The target is ribonuclease VapC from Acidimicrobiales. Everything this post calls binding, along with every structure it describes, is computed, not measured in a lab.

Target sequence: MAGLIVVDASALIAYLDAEDTHHDDAMPSLIAVDRFVVHPVTLAEVLVHPVRRGTEMDVRNTLTTIGLHESPMTIDPVSLARLRVETGLKMPDTLVLATAIWHDAAVLAFDARLRAAAASRGLLAGSI
Starting binder, a nanobody numbered sequentially along the chain: EVQLVESGGGLVQAGGSLRLSCVASGITSLPLTMAWYRQPPGNERDWVATIKGGMTYYADSVKGRFTVSRDNAKNTLYLQMNSLEPEDTATYYCWDGSRRIWGQGTLVTVSS

In silico complex, binder last:
Amino acid sequence: MAGLIVVDASALIAYLDAEDTHHDDAMPSLIAVDRFVVHPVTLAEVLVHPVRRGTEMDVRNTLTTIGLHESPMTIDPVSLARLRVETGLKMPDTLVLATAIWHDAAVLAFDARLRAAAASRGLLAGSI
Amino acid sequence: EVQLVESGGGLVQAGGSLRLSCVASGITSLPLTMAWYRQPPGNERDWVATIKGGMTYYADSVKGRFTVSRDNAKNTLYLQMNSLEPEDTATYYCWDGSRRIWGQGTLVTVSS
Repeated sequence: MAGLIVVDASALIAYLDAEDTHHDDAMPSLIAVDRFVVHPVTLAEVLVHPVRRGTEMDVRNTLTTIGLHESPMTIDPVSLARLRVETGLKMPDTLVLATAIWHDAAVLAFDARLRAAAASRGLLAGSI
Repeated sequence: EVQLVESGGGLVQAGGSLRLSCVASGITSLPLTMAWYRQPPGNERDWVATIKGGMTYYADSVKGRFTVSRDNAKNTLYLQMNSLEPEDTATYYCWDGSRRIWGQGTLVTVSS
């Protein structure tokens, strides 16, 4: 792994919410790397609640400040569907895994099924 | 080849101070993000402190007692540890957040 990390929505949400049960795990993991990558669709998922509250630009700026970069990956629907069939993941997690495969990057996530799918491909980020 | 070598560990009495160093070799400048972690005996590695550009972050357990800093001219990351407690006993590891590599560790033992 070339040091690049792809992050799922729940890890970003946990970072952003100090009362999230995973905040104390997410915060050090995200601030300990220069940059991490999120697909624009995964970022949109993170921004739904901020948009409802009018805080979406502040949230996006916060994430950019700690090293968020948006993936340029275009979605190939057939490839994504095949990956979902192979892994049994829900579509949002399938996209995270597809993004990691495209970048040859490690996945940072808390969900056990996504972590297992990434691990089986040698793409699971370690404890950081 | 980039390597991180920690030093400055040892035996210290509770209430004492210790300064750890991490020298990065094989590079001309330290990366933007560097961190200290520690692994207490028989336990998992815990985050201690991060320095990222001009920003510093600390675990609650060390806040106010530990200070992370860097000397770019020497390619060296420091951890100043004050008011040490027996619970601070661990192997301390340097972390390069750009390359995602670890140092070899330096043992700190705090006795009562």

Problem: What would you expect if p.Thr33Ser, in the binder's first recognition loop (CDR1), were applied to the binder and then tested against the target?

Solution: Expect weaker binding, likely; the predicted loss is plain. In the template, Thr33 packs against target Ala32, Val33 and Asp34, and hydrogen-bonds to Asp34 through both backbone and side chain. With Ser33 the model settles on no reliable placement. Serine keeps the hydroxyl but lacks threonine's methyl group, so that lost bit of packing may matter. The template stays unchanged.

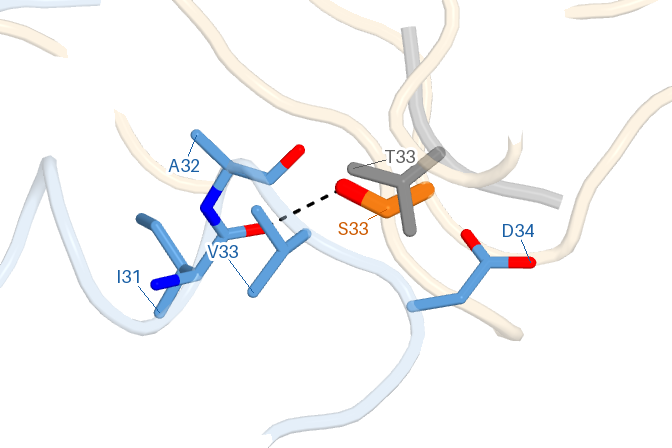
Close-up of p.Thr33Ser, with the old side chain gray, the new one orange, and target residues Ile31, Ala32, Val33 and Asp34 blue. These views use one predicted model apiece and draw its polar contacts as dashes; the text counts only contacts that most of the models share.

Problem: Tighter or looser binding after p.Leu32Asn, one position earlier in CDR1?

Solution: Tighter, by prediction, and plainly so. Yet the contacts hardly move: Leu32 only grazes target Asp34, and so does Asn32. The swap trades a greasy side chain for a polar one, but the modelled interface doesn't show why that should help. Asn32 joins the template.

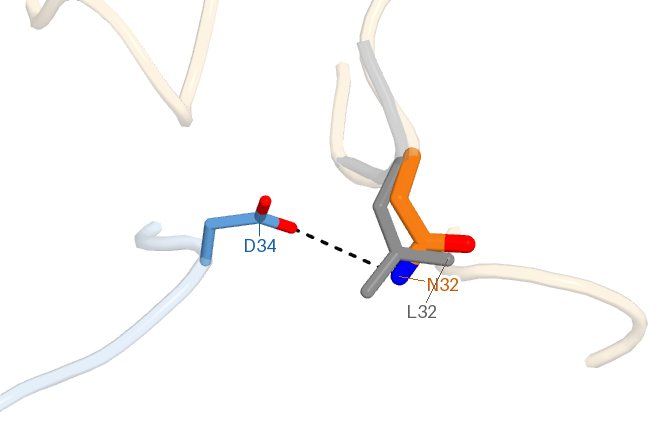
Close-up of p.Leu32Asn, with target residue Asp34 drawn.

Problem: quick q: does p.Arg100Ile, in the third loop (CDR3), make the binder bind the target better?

Solution: No, predicted binding stays about the same. Arg100 packs against target Gly3, Ile5 and Val33; Ile100 keeps Gly3 and Val33 but loses Ile5. Nearby, the binder's Trp102 also loses its packing on target Ile128. A greasy side chain suits these mostly nonpolar neighbors, which may offset the lost contacts. Arg100 stays in the template.

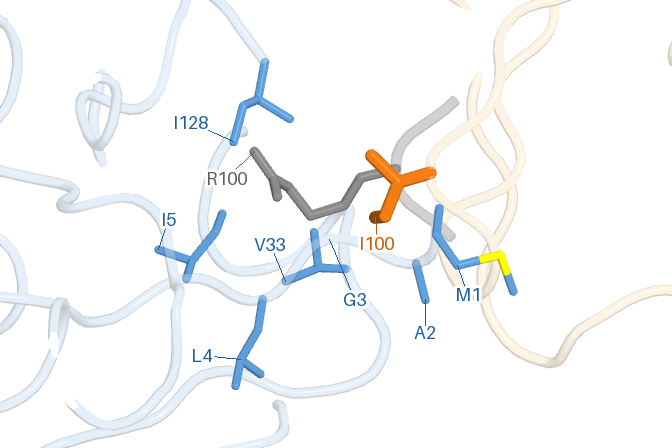
Close-up of p.Arg100Ile, with target residues Met1, Ala2, Gly3, Leu4, Ile5, Val33 and Ile128 drawn.

Problem: What would you expect if p.Lys52Val, in the second loop (CDR2), were applied to the binder and then tested against the target?

Solution: Expect much weaker binding, according to the prediction. The side chain of Lys52 hydrogen-bonds to the backbone of target Val33 and Ile66, and also packs on Ile66. The Val52 design has no dependable modelled pose. Valine's side chain can't hydrogen-bond at all, which probably explains much of the drop. Lys52 stays.

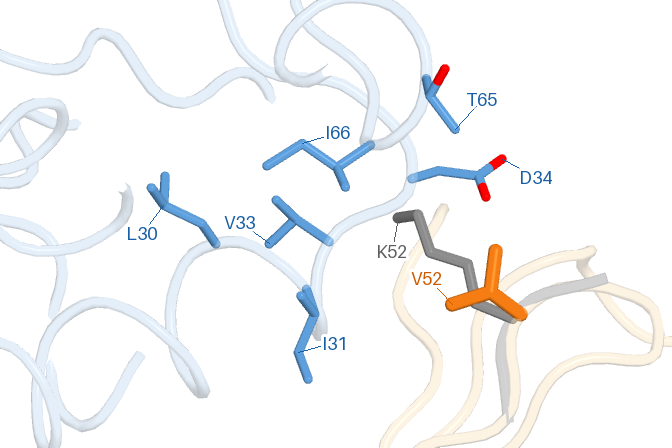
Close-up of p.Lys52Val laid onto the earlier design's pose, with target residues Leu30, Ile31, Val33, Asp34, Thr65 and Ile66 drawn.

Problem: Tighter or looser binding after p.Thr50Glu, also in CDR2?

Solution: Looser, with a large predicted loss. Thr50 is a small side chain resting against target Ile31. Put Glu50 there and the model no longer finds a convincing way to dock the binder. A likely reason is that glutamate brings a negative charge to a spot facing a greasy isoleucine. The template keeps Thr50.

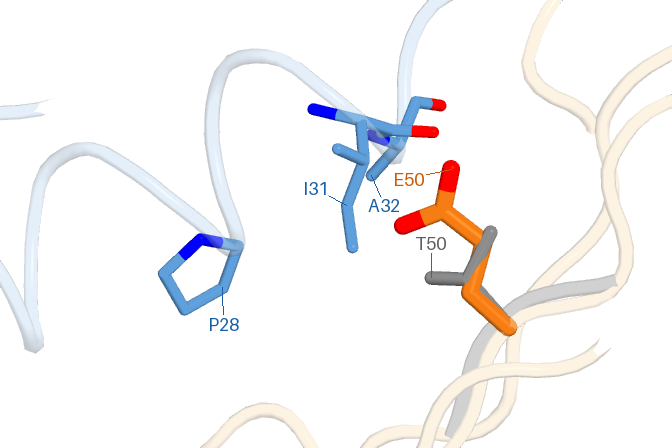
Close-up of p.Thr50Glu laid onto the earlier design's pose, with target residues Pro28, Ile31 and Ala32 drawn.

Problem: quick q: does p.Trp95Arg, at the start of CDR3, make the binder bind the target better?

Solution: No, binding is predicted to stay about the same. Trp95 hydrogen-bonds through its side chain to the backbone of target Ala32 and packs on Ile128. Arg95 instead hydrogen-bonds to the backbone of target Ser127, while the binder's Trp102 loses its contact with Ile128. The new hydrogen bond may roughly pay for what goes missing. Trp95 remains in the template.

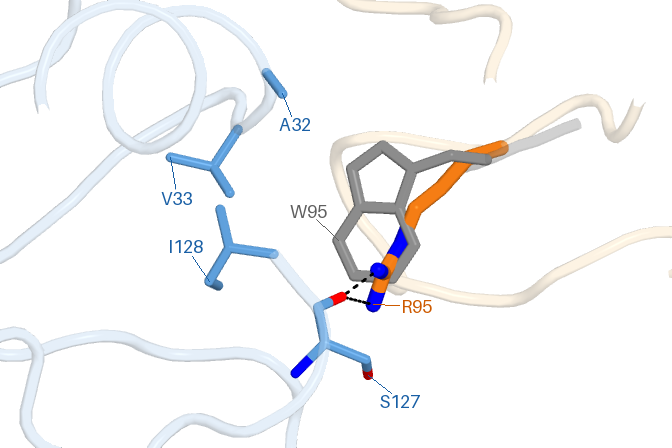
Close-up of p.Trp95Arg, with target residues Ala32, Val33, Ser127 and Ile128 drawn.

Problem: What would you expect if p.Met55Phe, in CDR2, were applied to the binder and then tested against the target?

Solution: Expect far weaker binding, if the prediction holds. That's a surprise, because Met55 has no steady contact with the target in the template. Phe55 leaves the model without a trustworthy pose, and the contacts offer no explanation. Both side chains are greasy, so simple polarity doesn't account for it either. Met55 stays.

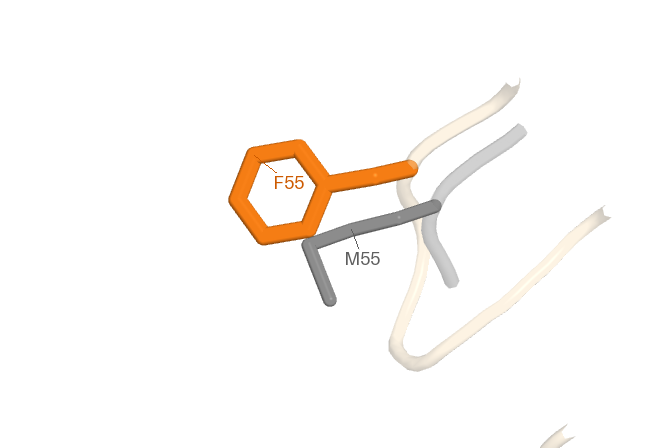
Close-up of p.Met55Phe, where no target residue is close enough to be drawn.

Problem: Tighter or looser binding after p.Arg100Tyr, back in CDR3?

Solution: Tighter, with a plain predicted gain. Where Arg100 packs on target Gly3, Ile5 and Val33, Tyr100 keeps all three and adds Leu4 and Ile128. Its side chain also hydrogen-bonds to the backbone of target Ile5 and Arg35. Tyrosine likely suits this patch because its ring can pack on greasy residues while its hydroxyl serves polar ones. Tyr100 enters the template, alongside Asn32.

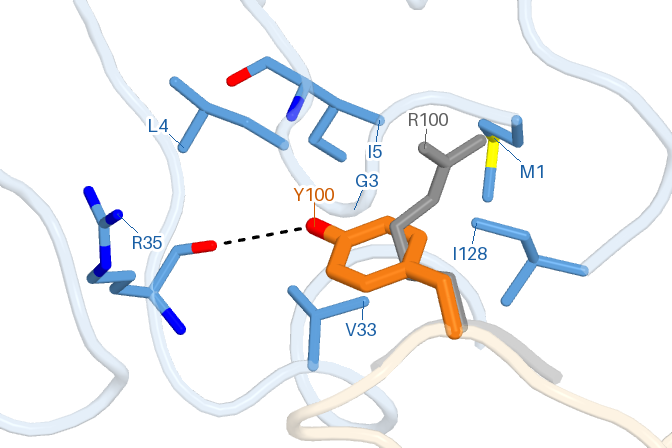
Close-up of p.Arg100Tyr, with target residues Met1, Gly3, Leu4, Ile5, Val33, Arg35 and Ile128 drawn.

Problem: quick q: does p.Thr33Arg, in CDR1, make the binder bind the target better?

Solution: No, it binds much worse in the prediction. Thr33 still packs on target Ala32, Val33 and Asp34 and hydrogen-bonds to Asp34. An arginine might look attractive beside that acidic residue, but the model can't place the Arg33 design with any confidence. Arginine is far larger than threonine, so it may simply be too big for this spot. Thr33 stays.

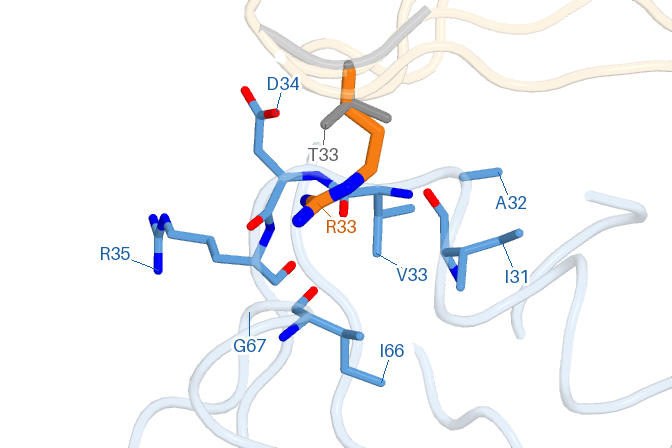
Close-up of p.Thr33Arg laid onto the earlier design's pose, with target residues Ile31, Ala32, Val33, Asp34, Arg35, Ile66 and Gly67 drawn.

Problem: What would you expect if p.Tyr100Gln, at the recently changed CDR3 position, were applied to the binder and then tested against the target?

Solution: Expect far weaker binding; the predicted drop is large. Tyr100 packs on five target residues and hydrogen-bonds to the backbone of Ile5 and Arg35. Gln100 touches only Gly3, packing on it and hydrogen-bonding to its backbone, and the binder's Trp95 loses packing on target Ala32. Glutamine is polar but has no aromatic ring, which probably costs it the broader contact. The template keeps Tyr100.

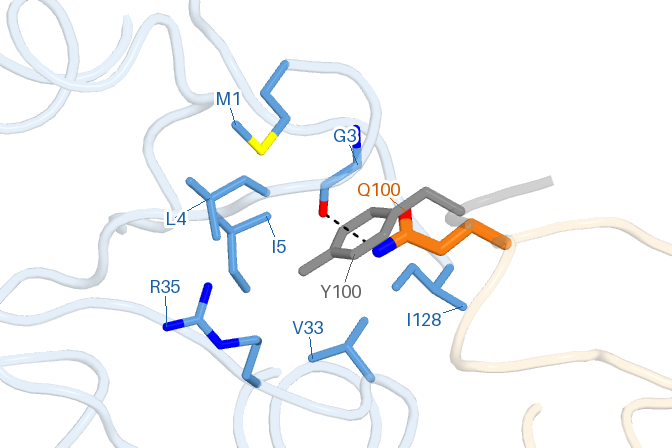
Close-up of p.Tyr100Gln, with target residues Met1, Gly3, Leu4, Ile5, Val33, Arg35 and Ile128 drawn.

Problem: Tighter or looser binding after p.Asn32Pro, in CDR1?

Solution: Neither, really; predicted binding is about unchanged. Asn32 just brushes target Asp34, whereas Pro32 packs against it more firmly. That extra contact buys no visible improvement, and the modelled interface doesn't say why. Asn32 stays in the template.

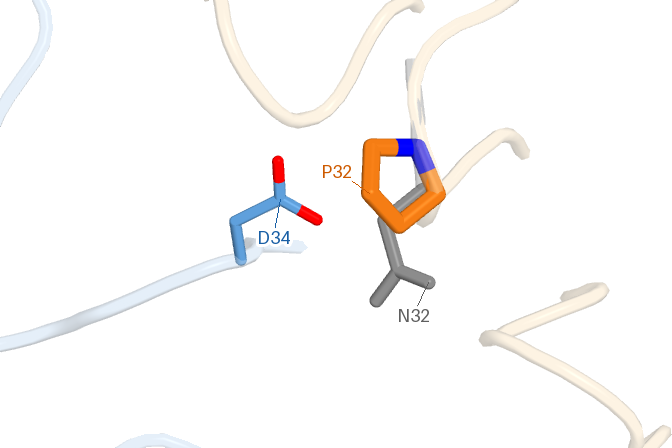
Close-up of p.Asn32Pro, with target residue Asp34 drawn.

Problem: quick q: does p.Tyr100Lys, in CDR3, make the binder bind the target better?

Solution: No, it's predicted to bind far worse. Tyr100 spans target Gly3, Leu4, Ile5, Val33 and Ile128, with hydrogen bonds to the backbone of Ile5 and Arg35. For Lys100 the model offers no believable pose. Lysine swaps an aromatic ring for a charged, flexible chain, likely a poor trade among mostly greasy neighbors. Tyr100 stays.

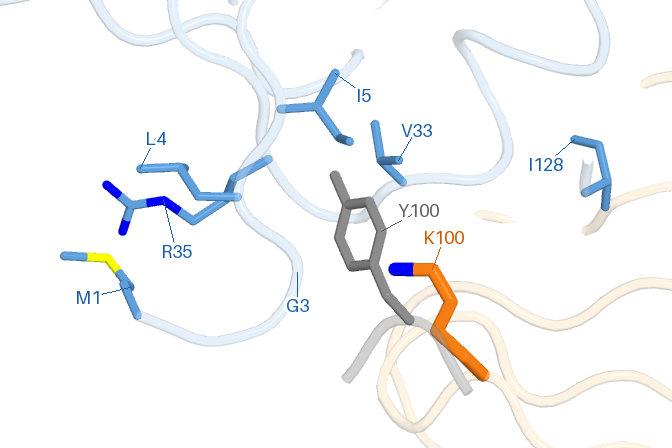
Close-up of p.Tyr100Lys, with target residues Met1, Gly3, Leu4, Ile5, Val33, Arg35 and Ile128 drawn.

Problem: What would you expect if p.Thr50Lys, in CDR2, were applied to the binder and then tested against the target?

Solution: Expect much weaker binding, on the model's account. Thr50 packs on target Ile31, and the Lys50 design loses any clear placement. Lysine carries the opposite charge to the glutamate tried here earlier, yet the outcome is similar. That suggests the trouble is a long, charged side chain of either sign next to isoleucine. Thr50 remains.

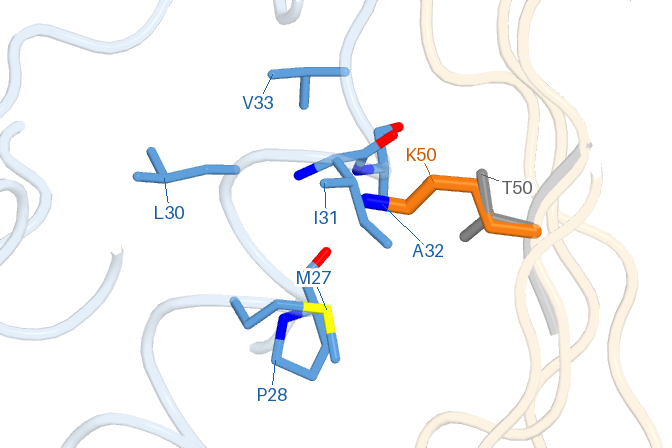
Close-up of p.Thr50Lys laid onto the earlier design's pose, with target residues Met27, Pro28, Leu30, Ile31, Ala32 and Val33 drawn.

Problem: Tighter or looser binding after p.Tyr57Trp, towards the end of CDR2?

Solution: Tighter, and plainly so in the prediction. Tyr57 packs on target Ile31; Trp57 does too, and reaches Ile66 as well. Around it, the binder's Lys52 gains packing on Ile31 and Met55 picks up target Thr65, though Tyr100 gives up its hydrogen bond to the backbone of Arg35. Tryptophan's larger aromatic surface probably helps it cover both isoleucines. Trp57 joins the template.

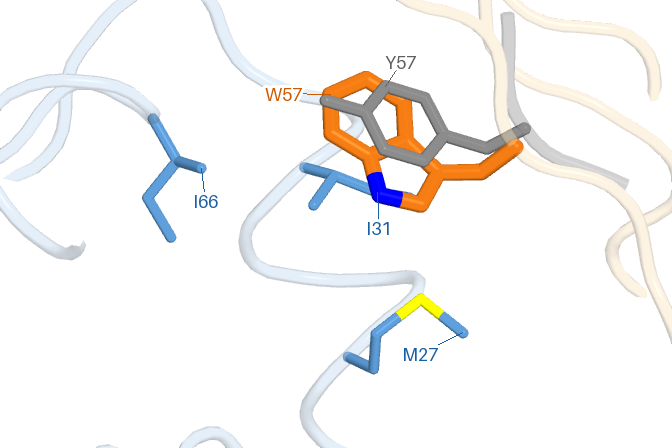
Close-up of p.Tyr57Trp, with target residues Met27, Ile31 and Ile66 drawn.

Problem: quick q: does p.Ser98Thr, in CDR3, make the binder bind the target better?

Solution: No, the predicted binding stays about the same. Ser98 hydrogen-bonds to target Asp34 through its side chain, while Thr98 merely skims that residue. The binder's Tyr100 also loses its packing on target Leu4 and Ile5. Why these losses cost so little isn't clear from the contacts. Ser98 stays in the template.

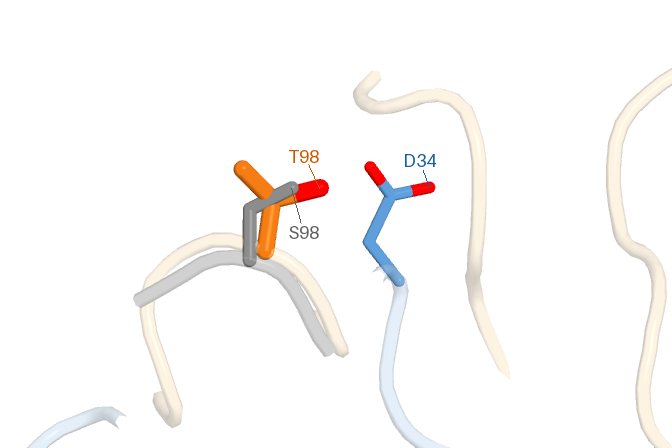
Close-up of p.Ser98Thr, with target residue Asp34 drawn.

Problem: What would you expect if p.Tyr100Arg, restoring the starting residue in CDR3, were applied to the binder and then tested against the target?

Solution: Expect weaker binding, with a plain predicted loss. Tyr100 now packs on target Gly3, Leu4, Ile5 and Val33; Arg100 holds on to only Gly3 and Ile5. The binder's Trp57 gains packing on target Met27, but that doesn't rescue the design. Again, an aromatic ring seems to suit this greasy patch better than a charged chain. Tyr100 stays.

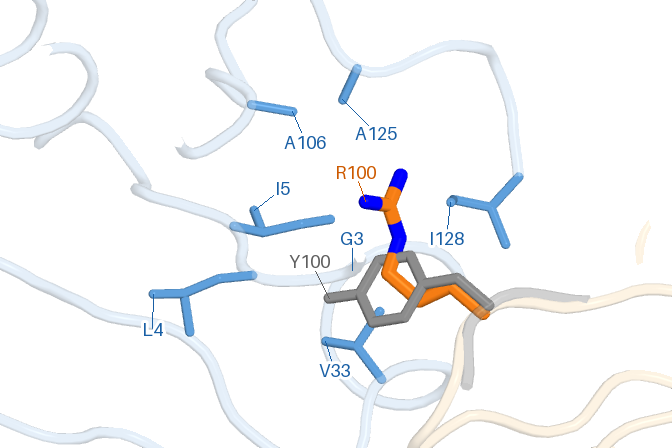
Close-up of p.Tyr100Arg, with target residues Gly3, Leu4, Ile5, Val33, Ala106, Ala125 and Ile128 drawn.

Problem: Tighter or looser binding after p.Gly97Leu, in CDR3?

Solution: Looser, by a large predicted margin. Gly97 and target Asp34 share a hydrogen bond, backbone to backbone. With Leu97 the modelled complex has no firm arrangement. Glycine has no side chain beyond a hydrogen, so leucine's bulk may keep the two backbones from meeting. The template keeps Gly97.

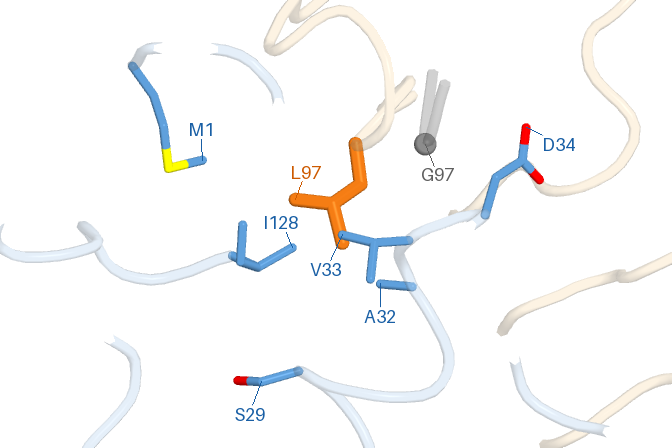
Close-up of p.Gly97Leu laid onto the earlier design's pose, with target residues Met1, Ser29, Ala32, Val33, Asp34 and Ile128 drawn.

Problem: quick q: does p.Lys52Thr, in CDR2, make the binder bind the target better?

Solution: No, it binds far worse, by prediction. Lys52 now hydrogen-bonds through its side chain to the backbone of target Ile31, Val33 and Ile66, and packs on both isoleucines. The Thr52 design gets no secure pose. Threonine can hydrogen-bond, but it's much shorter, so it probably can't reach as lysine does. Lys52 stays.

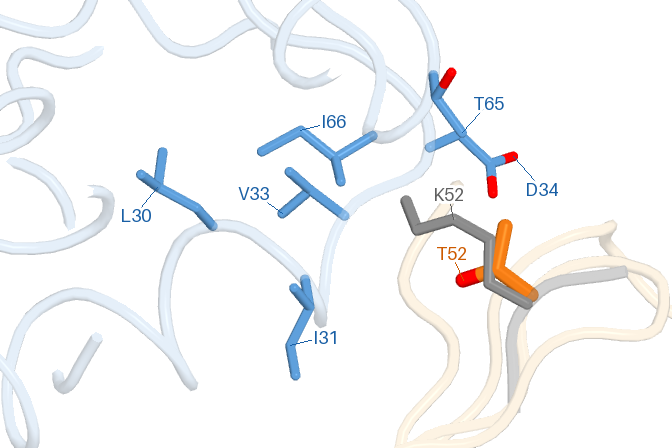
Close-up of p.Lys52Thr, with target residues Leu30, Ile31, Val33, Asp34, Thr65 and Ile66 drawn.

The best design overall is the final template, carrying p.Leu32Asn, p.Arg100Tyr and p.Tyr57Trp. It is predicted to bind far better than the starting binder.

Final binder sequence: EVQLVESGGGLVQAGGSLRLSCVASGITSLPNTMAWYRQPPGNERDWVATIKGGMTWYADSVKGRFTVSRDNAKNTLYLQMNSLEPEDTATYYCWDGSRYIWGQGTLVTVSS

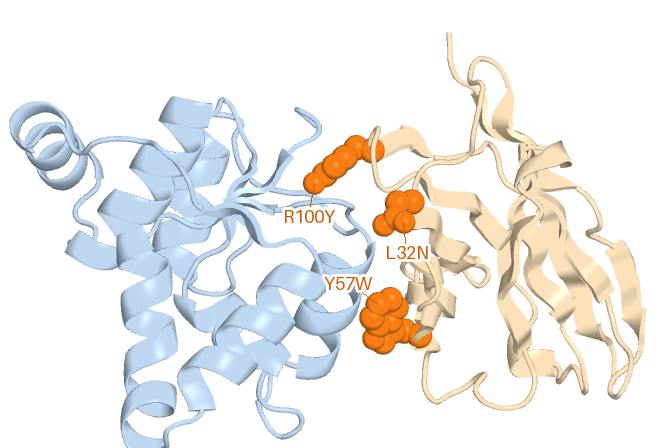
The whole final complex, target pale blue and binder pale orange, with the side chains that differ from the start as orange spheres.

So what does this target want from a binder? The predictions favor aromatic side chains at two places. At position 100, tyrosine covers target Gly3, Leu4, Ile5 and Val33 better than arginine, and glutamine and lysine fare badly there. At position 57, tryptophan spans target Ile31 and Ile66.

Between them, the predictions favor a long side chain that can hydrogen-bond at position 52: lysine holds the target's backbone, and neither valine nor threonine replaces it. Position 50, against Ile31, favors small, uncharged threonine over either charge. Near target Asp34, threonine at 33 beats both serine and arginine, and glycine at 97 is best left without a bulky side chain.

Other positions look more forgiving. Arginine for tryptophan at 95, and threonine for serine at 98, leave predicted binding about level. At 32, asparagine and proline both do about equally well, and asparagine beats leucine for reasons the contacts don't reveal. Phenylalanine at 55 is best avoided, though the cause is just as unclear. The framework residues Tyr37, Trp47 and Trp102 also touch the target, but no mutation here tests them directly.